Target, a bacterial HTH cro/C1-type domain-containing protein: MDILKTIRNEINKSGQSRYRIAKDTGIDQGQIHRIMEKNQSLYCETAEKLLEYFGYEITKKGSTHGKRGTKKG
Starting binder, an antibody Fv (VH, then VL): VH: QVQLQESGAELMKPGASVKLSCKTSGYTYSGGTMEWLKQRPGHGLEWVGEILFSLGNTKYNEKFKGRATFTADTSSNMAYMQLSSLTTEDSAIYYCARRPFRGPGALAYWGQGTSVTVSS VL: DIVMTQSPSSLSVSAGEKVTLSCKSSQSFPNSEYEKEIYAWYQQKPGQAPKLLIYGVSNRHSGVPDRFTGSGSGTDFTLTISSVQAEDLAVYYCQNSPMNTSTFGAGTKLELK

Folding the sequences together gives this model.
Amino acid sequence: MDILKTIRNEINKSGQSRYRIAKDTGIDQGQIHRIMEKNQSLYCETAEKLLEYFGYEITKKGSTHGKRGTKKG
Amino acid sequence: QVQLQESGAELMKPGASVKLSCKTSGYTYSGGTMEWLKQRPGHGLEWVGEILFSLGNTKYNEKFKGRATFTADTSSNMAYMQLSSLTTEDSAIYYCARRPFRGPGALAYWGQGTSVTVSS
Amino acid sequence: DIVMTQSPSSLSVSAGEKVTLSCKSSQSFPNSEYEKEIYAWYQQKPGQAPKLLIYGVSNRHSGVPDRFTGSGSGTDFTLTISSVQAEDLAVYYCQNSPMNTSTFGAGTKLELK
């Protein structure tokens, strides 16, 4: 998984302005600009915040999050 | 058909604390903010503050001087406001309202309001 | 502190009349592609919660009749109702919500003669 590419893709498809993302996350708007326009790398803390903002979580392969259904739907 | 359902009316004594709840239904992703507004009789709307569902970030109107506390449970789409050290000036209708994750950058969905009455 | 000043505080009009409500911010937010995103208008009918009418200065929220028009720039913003209907009797609030705060105007009460 390319974390930076995932974040850039989520920002593009969100339909939210970079201002709105900055307002919500507290991440500097200039940093969001550089992530998008300069493909700038970011600290793990910032990456985690953006991924969580877009609804991602980290799971280890083979982990179970809760109850299993009896069949796939 | 997003709906916000607020908890029932509260009758309180000065000095007490109250905890109001707001449940969102009809909304599958719990991102965006829940914001809290105060409206005293004969007065306009006053922003108390907000909580961002995804990250738990909070912002408060300084006028509430640490008396307001917001929490949220994203798994149940519940948000809460606790207001402590109540005075008669806190008697008002309190609305929860939601700025959605996608769509308008403003308060698109509103609860029906919770009346809080503080009297000796 | 930001102050949002609405005028007039109230007005009484006949059905079918055009009305213009004013909202002025005590501060501007220049050098920002988002300067319009922070403004909104709400309608509150008697006994009801507010409802979003206009966001981003001029965008009508879903289901809002096109007789409602928002406009403005800098510190001066207006809500225009091109032909007032009986159901438009309400208090109208403007809102400014920059990065870390949100402020509403005191409201304009619209009454029908």

Domains of this family typically bind DNA. The site here is mostly helical and strongly charged. Basic Lys13, Arg18, Arg20, Lys23 and Lys49 sit among acidic Glu10, Asp24 and Glu52, with Tyr19, Tyr53 and Phe54 as the aromatic surfaces. Binder residues carry H: or L: and are numbered sequentially along each chain; target residues are called "target".

Every structure and binding effect below is a computed prediction; nothing has been measured.

In the starting model, H:Leu52 and H:Leu55 cover the target Tyr53 side, and H:Tyr29 and H:Asn57 hydrogen-bond to target backbone with their side chains. H:Arg99 pairs with target Asp24, while the light chain surrounds target Tyr19. Each mutant below is built on the best design so far.

**Mutant 1: H:Arg102Asp, H:Gly105Leu**

Both mutations are in CDR-H3. H:Arg102 only grazes target Ser14 and Arg20, and H:Gly105 just reaches Arg20. Together they are expected to make no real difference, so the starting design stays the best design so far. H:Leu105 now lies against target Arg20 and Lys23, but H:Asp102 finds no lasting partner. The added greasy contact may be offset by something the contacts don't show.

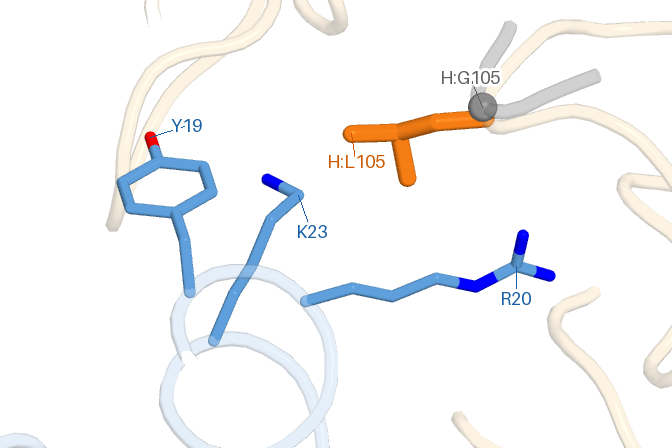
H:Gly105Leu near target Tyr19, Arg20 and Lys23, with the old side chain gray, the new one orange and the target residues blue. These views use one predicted model apiece and draw its polar contacts as dashes; the text goes by what most predictions agree on, which may be fewer bonds.

**Mutant 2: H:Arg99Thr, L:Met99Ile**

H:Arg99 (CDR-H3) forms a salt bridge with target Asp24, though it also sits near basic Arg20 and Lys23. L:Met99 (CDR-L3) covers target Tyr19 and Lys23, and its backbone hydrogen-bonds to Tyr19. This pair is expected to hurt badly and is dropped. H:Thr99 merely brushes Arg20 and Lys23, while L:Ile99 keeps its side-chain contacts but loses the backbone bond. A likely factor is that neutral Thr cannot replace the charge pairing with Asp24.

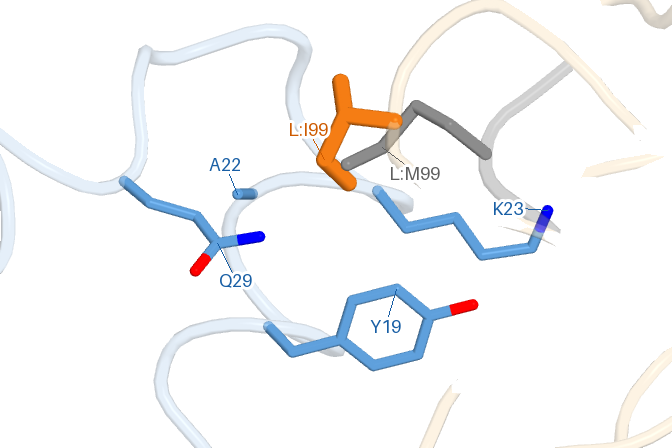
L:Met99Ile near target Tyr19, Ala22, Lys23 and Gln29.

**Mutant 3: H:Arg99Thr, H:Gly103Pro, L:Tyr34Asp, L:Pro98Gly**

H:Arg99 again gives up its pairing with target Asp24. H:Gly103 hydrogen-bonds to target Arg20 through its backbone, L:Tyr34 (CDR-L1) lies on target Tyr19 and Gln29, and L:Pro98 (CDR-L3) skims Tyr19 and Lys23. The prediction is a large loss, and the starting design is kept. The model never settles on a trustworthy placement, so the new contacts can't be read and no single mutation can be blamed.

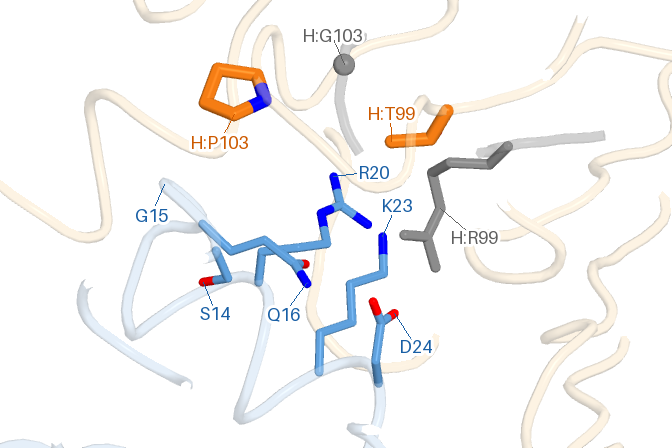
H:Arg99Thr and H:Gly103Pro near target Ser14, Gly15, Gln16, Arg20, Lys23 and Asp24.

**Mutant 4: H:Arg102Asp, L:Pro98Gly**

H:Arg102 and L:Pro98 both start with only light contact, the first to target Ser14 and Arg20, the second to Tyr19 and Lys23. The two mutations together are expected to help, and this mutant becomes the best design so far. L:Gly98 now hydrogen-bonds to target Lys23 through its backbone; H:Asp102 has no steady contact. Pro has no backbone N-H to offer and Gly is freer to adjust, which may matter here, but the pair isn't separated.

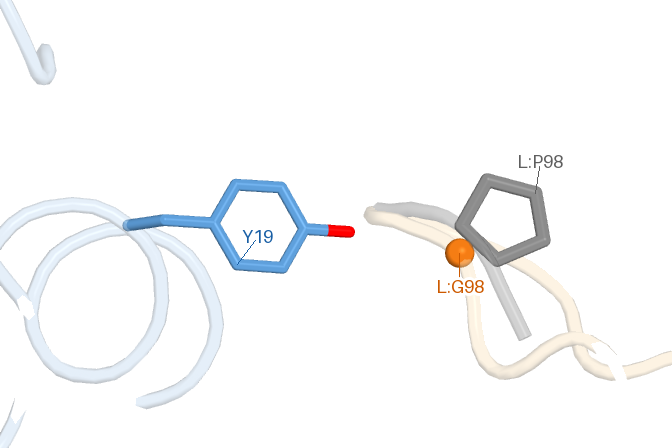
L:Pro98Gly near target Tyr19.

**Mutant 5: H:Leu52Ile, H:Arg99Tyr, L:Ser97Asp, L:Gly98Ser**

H:Leu52 (CDR-H2) lies against target Asp24 and Tyr53, and H:Arg99 pairs with Asp24. L:Ser97 hydrogen-bonds to target Tyr19 and Lys23 through its backbone and to Lys23 through its side chain, next to L:Gly98 and its backbone bond to Lys23. This mutant is expected to hurt badly, so the best design so far stands. No reliable pose emerges, and four simultaneous changes leave the cause open.

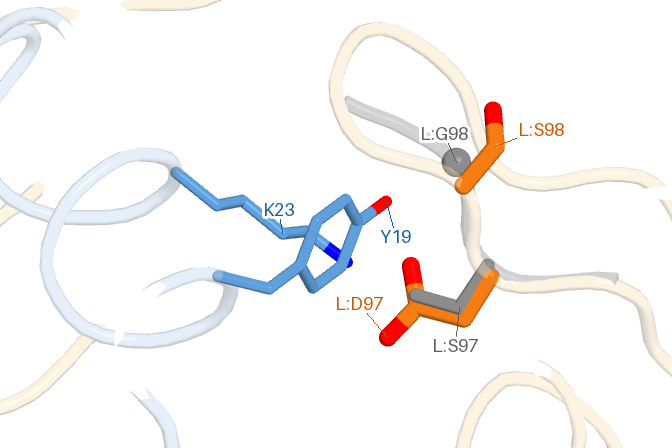
L:Ser97Asp and L:Gly98Ser near target Tyr19 and Lys23, with the mutant laid onto the earlier design's pose.

**Mutant 6: H:Phe101Tyr, L:Tyr34Ile**

H:Phe101 (CDR-H3) rests on target Tyr53 and Phe54, and its backbone hydrogen-bonds to Gln16 and Arg20. L:Tyr34 lies on target Tyr19. Making both mutations is expected to hurt, and neither is kept. H:Tyr101 still covers Tyr53 and Phe54 but loses the backbone bond to Arg20, and L:Ile34 still touches Tyr19. Perhaps the added hydroxyl is awkward beside those aromatics, though L:Ile34 could share the blame.

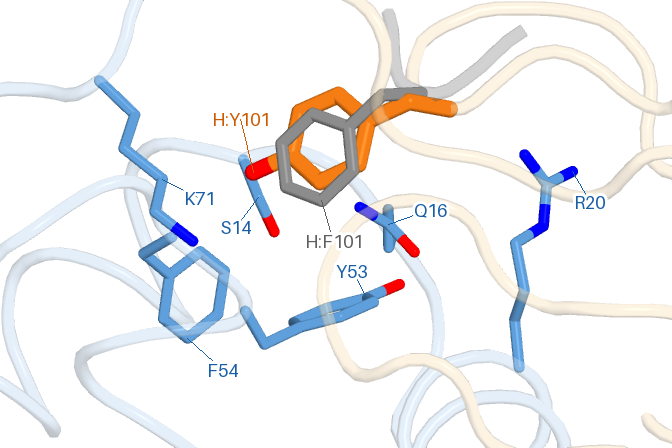
H:Phe101Tyr near target Ser14, Gln16, Arg20, Tyr53, Phe54 and Lys71.

**Mutant 7: L:Gly98Arg**

This single mutation puts a long, positive side chain where L:Gly98 offers only its backbone bond to target Lys23. It is expected to hurt badly, so Gly stays. That backbone bond survives, but nearby L:Glu33 loses its side-chain bond to the backbone of target Arg18, and L:Ser97 loses its backbone bond to Tyr19. Bulk and positive charge close to Lys23 are the probable problem.

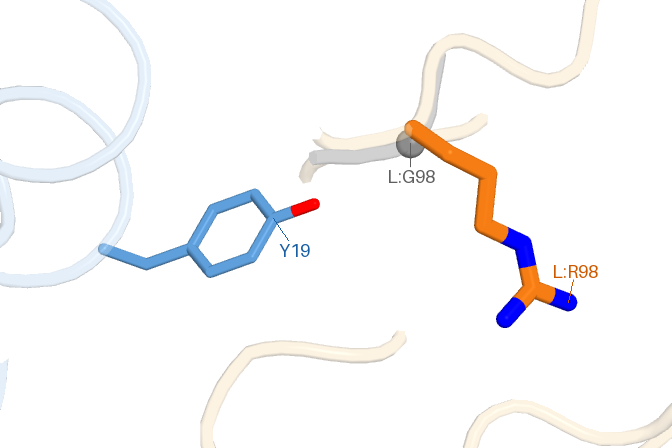
L:Gly98Arg near target Tyr19.

**Mutant 8: H:Leu52Asn, H:Gly103Leu, L:Tyr34Asp, L:Ser97Asp**

H:Leu52 covers target Asp24 and Tyr53, H:Gly103 makes a backbone bond to Arg20, L:Tyr34 lies on Tyr19, and L:Ser97 bonds to Tyr19 and Lys23. Combined, these mutations are expected to hurt; the best design so far is unchanged. L:Asp97 does gain a salt bridge with target Lys23, but H:Asn52 only grazes its old neighbors, H:Leu103 has no steady contact, and H:Tyr29 loses its contacts with Tyr53 and Gly55. One plausible contributor is replacing greasy Leu52 with polar Asn.

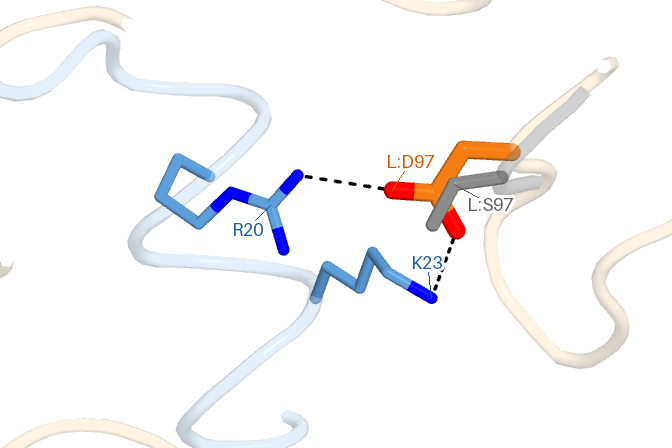
L:Ser97Asp near target Arg20 and Lys23.

**Mutant 9: H:Tyr29Phe, H:Asn57Val**

The side chain of H:Tyr29 (CDR-H1) hydrogen-bonds to the backbone of target Tyr53 and Gly55 and rests on Phe54 and Gly55. H:Asn57 (CDR-H2) likewise bonds to the backbone of Asp24. Losing both polar groups is expected to hurt, and the mutant is set aside. H:Phe29 now just skims target Gly73, and H:Val57 makes only light contact with Asp24 and Thr25. Neither new side chain can hydrogen-bond, which probably explains much of the loss.

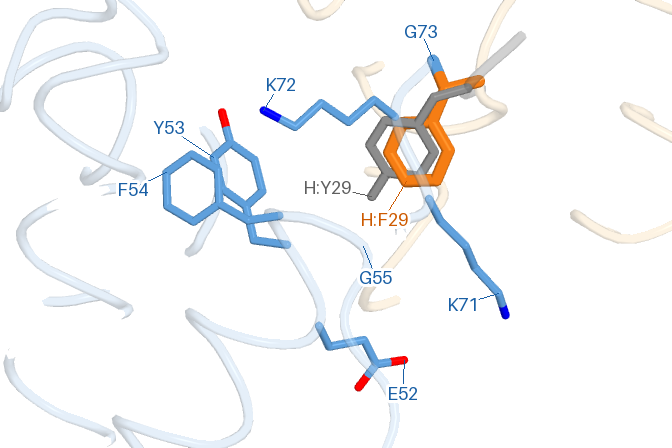
H:Tyr29Phe near target Glu52, Tyr53, Phe54, Gly55, Lys71, Lys72 and Gly73.

**Mutant 10: H:Leu55Trp, H:Pro100Met**

H:Leu55 (CDR-H2) nestles against target Thr25, Lys49 and Glu52, while H:Pro100 (CDR-H3) makes a backbone bond to Arg20. The mutant is expected to hurt, so both old residues return. H:Met100 keeps its backbone bond, and H:Trp55 keeps Thr25 and Lys49 but not Glu52. The whole pose shifts, and H:Tyr29 loses its contacts with Tyr53 and Gly55. Trp may simply be too large for Leu's place.

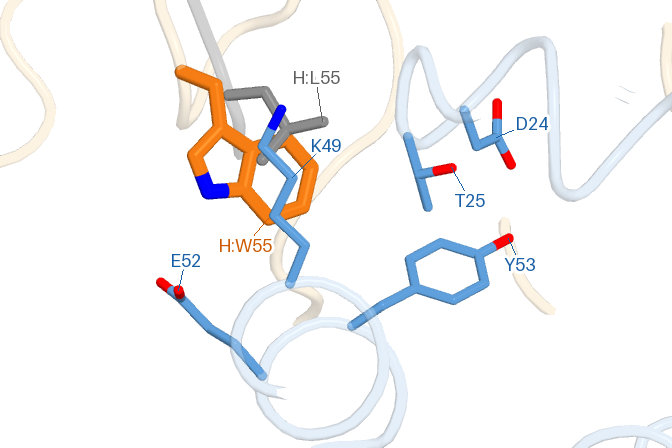
H:Leu55Trp near target Asp24, Thr25, Lys49, Glu52 and Tyr53, with the old binder laid onto the new pose.

**Mutant 11: H:Gly105Leu**

This mutation returns alone, now beside H:Asp102 and L:Gly98. H:Gly105 barely reaches target Arg20. On this background Leu is expected to help, and the mutant becomes the best design so far. H:Leu105 covers target Tyr19, Arg20 and Lys23, at the price of H:Tyr29's contacts with Gly55. The greasy surface gained over Tyr19 is a reasonable explanation.

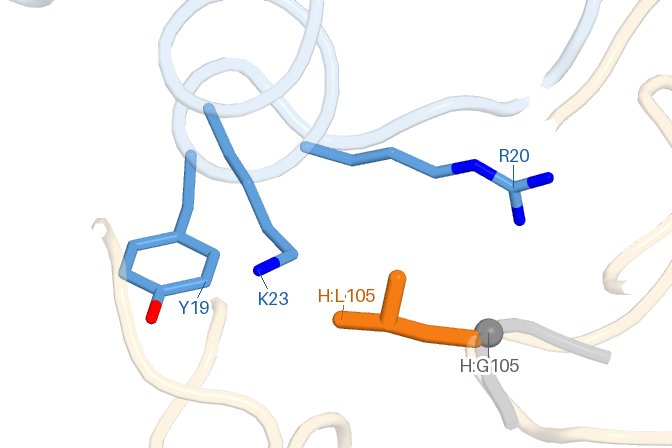
H:Gly105Leu near target Tyr19, Arg20 and Lys23.

**Mutant 12: H:Thr33His, H:Leu55Trp, H:Gly103Ala, L:Ile38Val**

H:Thr33 (CDR-H1) grazes target Asp24, H:Leu55 sits on Thr25, Lys49 and Glu52, H:Gly103 makes its backbone bond to Arg20, and L:Ile38 (CDR-L1) touches Tyr19. Together the four are expected to hurt badly, and none is carried forward. H:His33 reaches Lys23, and H:Trp55 even hydrogen-bonds to Glu52, yet H:Asn57 loses its bond to the Asp24 backbone. Crowding from the larger His and Trp is possible, but unproven.

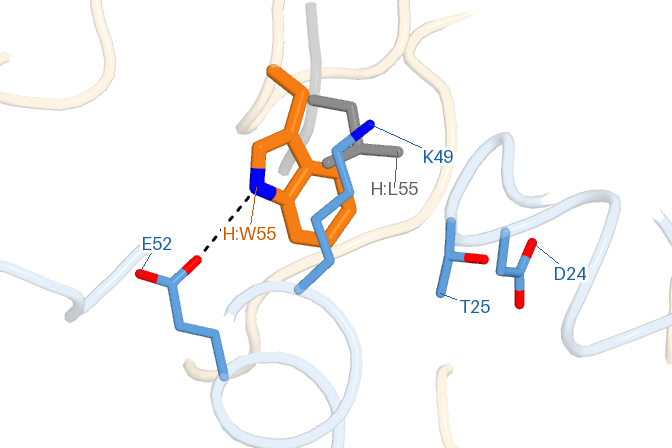
H:Leu55Trp near target Asp24, Thr25, Lys49 and Glu52, with the old binder laid onto the new pose.

**Mutant 13: H:Ser54Asn, H:Leu55Trp, H:Arg99Ala, L:Ile38Trp**

H:Ser54 (CDR-H2) brushes target Glu52 and Tyr53, H:Leu55 and L:Ile38 keep the contacts just described, and H:Arg99 still pairs with Asp24. A large loss is predicted, leaving the best design so far in place. Both Trp residues hold the old neighbors, but H:Ala99 touches nothing steadily and H:Asn57 again loses its bond. The missing Arg99 charge is one likely factor among several.

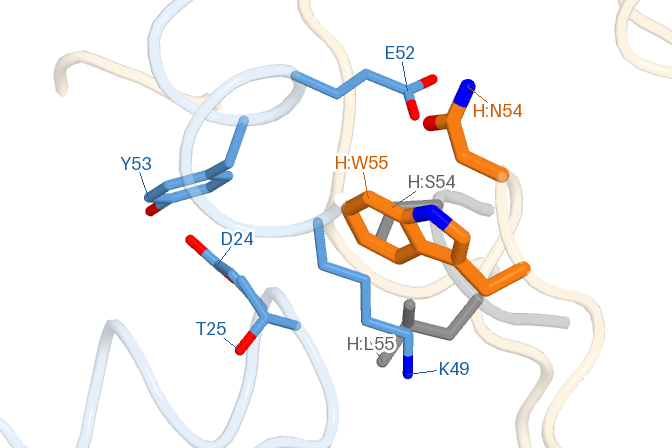
H:Leu55Trp and H:Ser54Asn near target Asp24, Thr25, Lys49, Glu52 and Tyr53, with the old binder laid onto the new pose.

**Mutant 14: L:Glu37Asp**

L:Glu37 (CDR-L1) hydrogen-bonds to target Ser17. Asp keeps the charge on a shorter side chain. Even so, this lone mutation is expected to hurt badly, and Glu is retained. L:Asp37 still bonds to Ser17, but L:Glu33 loses its contacts with Ser17 and Arg18. The shorter reach may disturb the loop, though the contacts don't fully account for so large a drop.

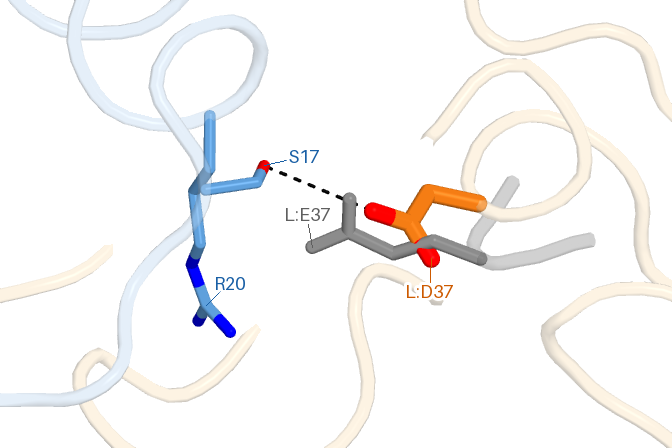
L:Glu37Asp near target Ser17 and Arg20.

**Mutant 15: L:Tyr34Asp, L:Met99Ile**

L:Tyr34 lies on target Tyr19. L:Met99 covers Tyr19, Ala22, Lys23 and Gln29 and makes a backbone bond to Tyr19. The expected effect of changing both is close to nil, so the best design so far stays as it is. L:Ile99 keeps the backbone bond and its contacts with Tyr19 and Lys23, while L:Asp34 only skims Ser17. Ile is still greasy enough to cover Tyr19, which may limit the cost.

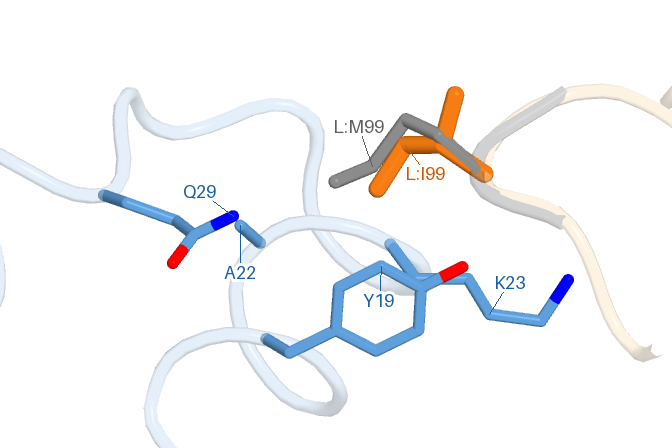
L:Met99Ile near target Tyr19, Ala22, Lys23 and Gln29.

**Mutant 16: H:Arg99Pro, H:Asp102Arg, L:Glu33Asp, L:Tyr34Asp**

H:Arg99 pairs with target Asp24, H:Asp102 has no steady contact, L:Glu33 touches Ser17 and Arg18, and L:Tyr34 lies on Tyr19. As a set, these mutations are expected to help, and the mutant becomes the best design so far. H:Arg102, the starting residue restored, now forms a salt bridge with target Glu10 and lies on Ser14; L:Asp33 forms one with Arg18. H:Pro99 rests on Arg20, and L:Asp34 touches nothing steadily. The two new charge pairs probably outweigh the one lost at Asp24, but the four aren't tested separately.

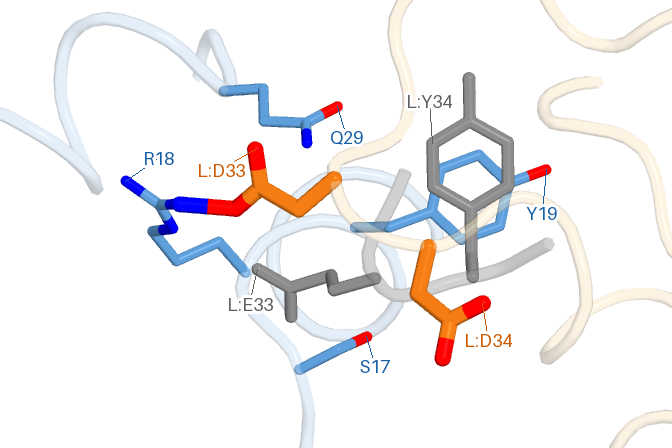
L:Glu33Asp and L:Tyr34Asp near target Ser17, Arg18, Tyr19 and Gln29.

**Where it ends up**

Mutant 16 is the overall best, with predicted binding far better than the start. It differs by H:Arg99Pro, H:Gly105Leu, L:Glu33Asp, L:Tyr34Asp and L:Pro98Gly.

Final binder (VH, then VL): VH: QVQLQESGAELMKPGASVKLSCKTSGYTYSGGTMEWLKQRPGHGLEWVGEILFSLGNTKYNEKFKGRATFTADTSSNMAYMQLSSLTTEDSAIYYCARPPFRGPLALAYWGQGTSVTVSS VL: DIVMTQSPSSLSVSAGEKVTLSCKSSQSFPNSDDEKEIYAWYQQKPGQAPKLLIYGVSNRHSGVPDRFTGSGSGTDFTLTISSVQAEDLAVYYCQNSGMNTSTFGAGTKLELK

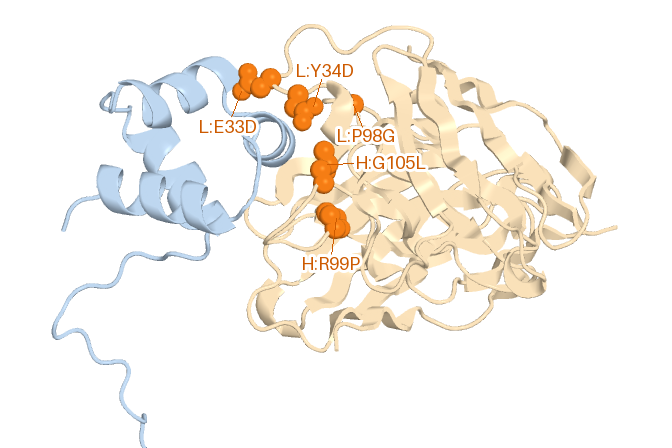
The whole final complex, target pale blue and binder pale orange, with the side chains that differ from the start as orange spheres.

**What this target wants from a binder**

The predictions favor a compact, greasy patch from the heavy chain: Leu at H:52 and H:55, and Phe at H:101, against the target's Tyr53 side. Trp at H:55 loses in all three sets that include it, though never alone. Beside that patch, H:29 and H:57 favor side chains that hydrogen-bond to target backbone, as Tyr and Asn do. Leu at H:105 is the clearest gain, since it helps by itself on a suitable background.

Charges need opposite partners. Arg at H:102 can reach target Glu10, and Asp at L:33 can meet Arg18, although both arrive in one winning set. At H:99, Thr, Tyr and Ala all appear in badly losing sets, while Pro appears in the winner alongside those new charge pairs, so it's safest not to assume Pro works without them.

Around target Tyr19, keep Glu at L:37, where even Asp is costly, and a greasy residue at L:99. L:34 looks tolerant of Asp. Small Gly suits L:98, where Arg is strongly disfavored. Asp at L:97 shows up only in losing sets, even when it pairs with Lys23, and so does every replacement of Gly at H:103. Avoid bulk in tight spots, positive charge beside Lys23, and polar swaps in the greasy patch.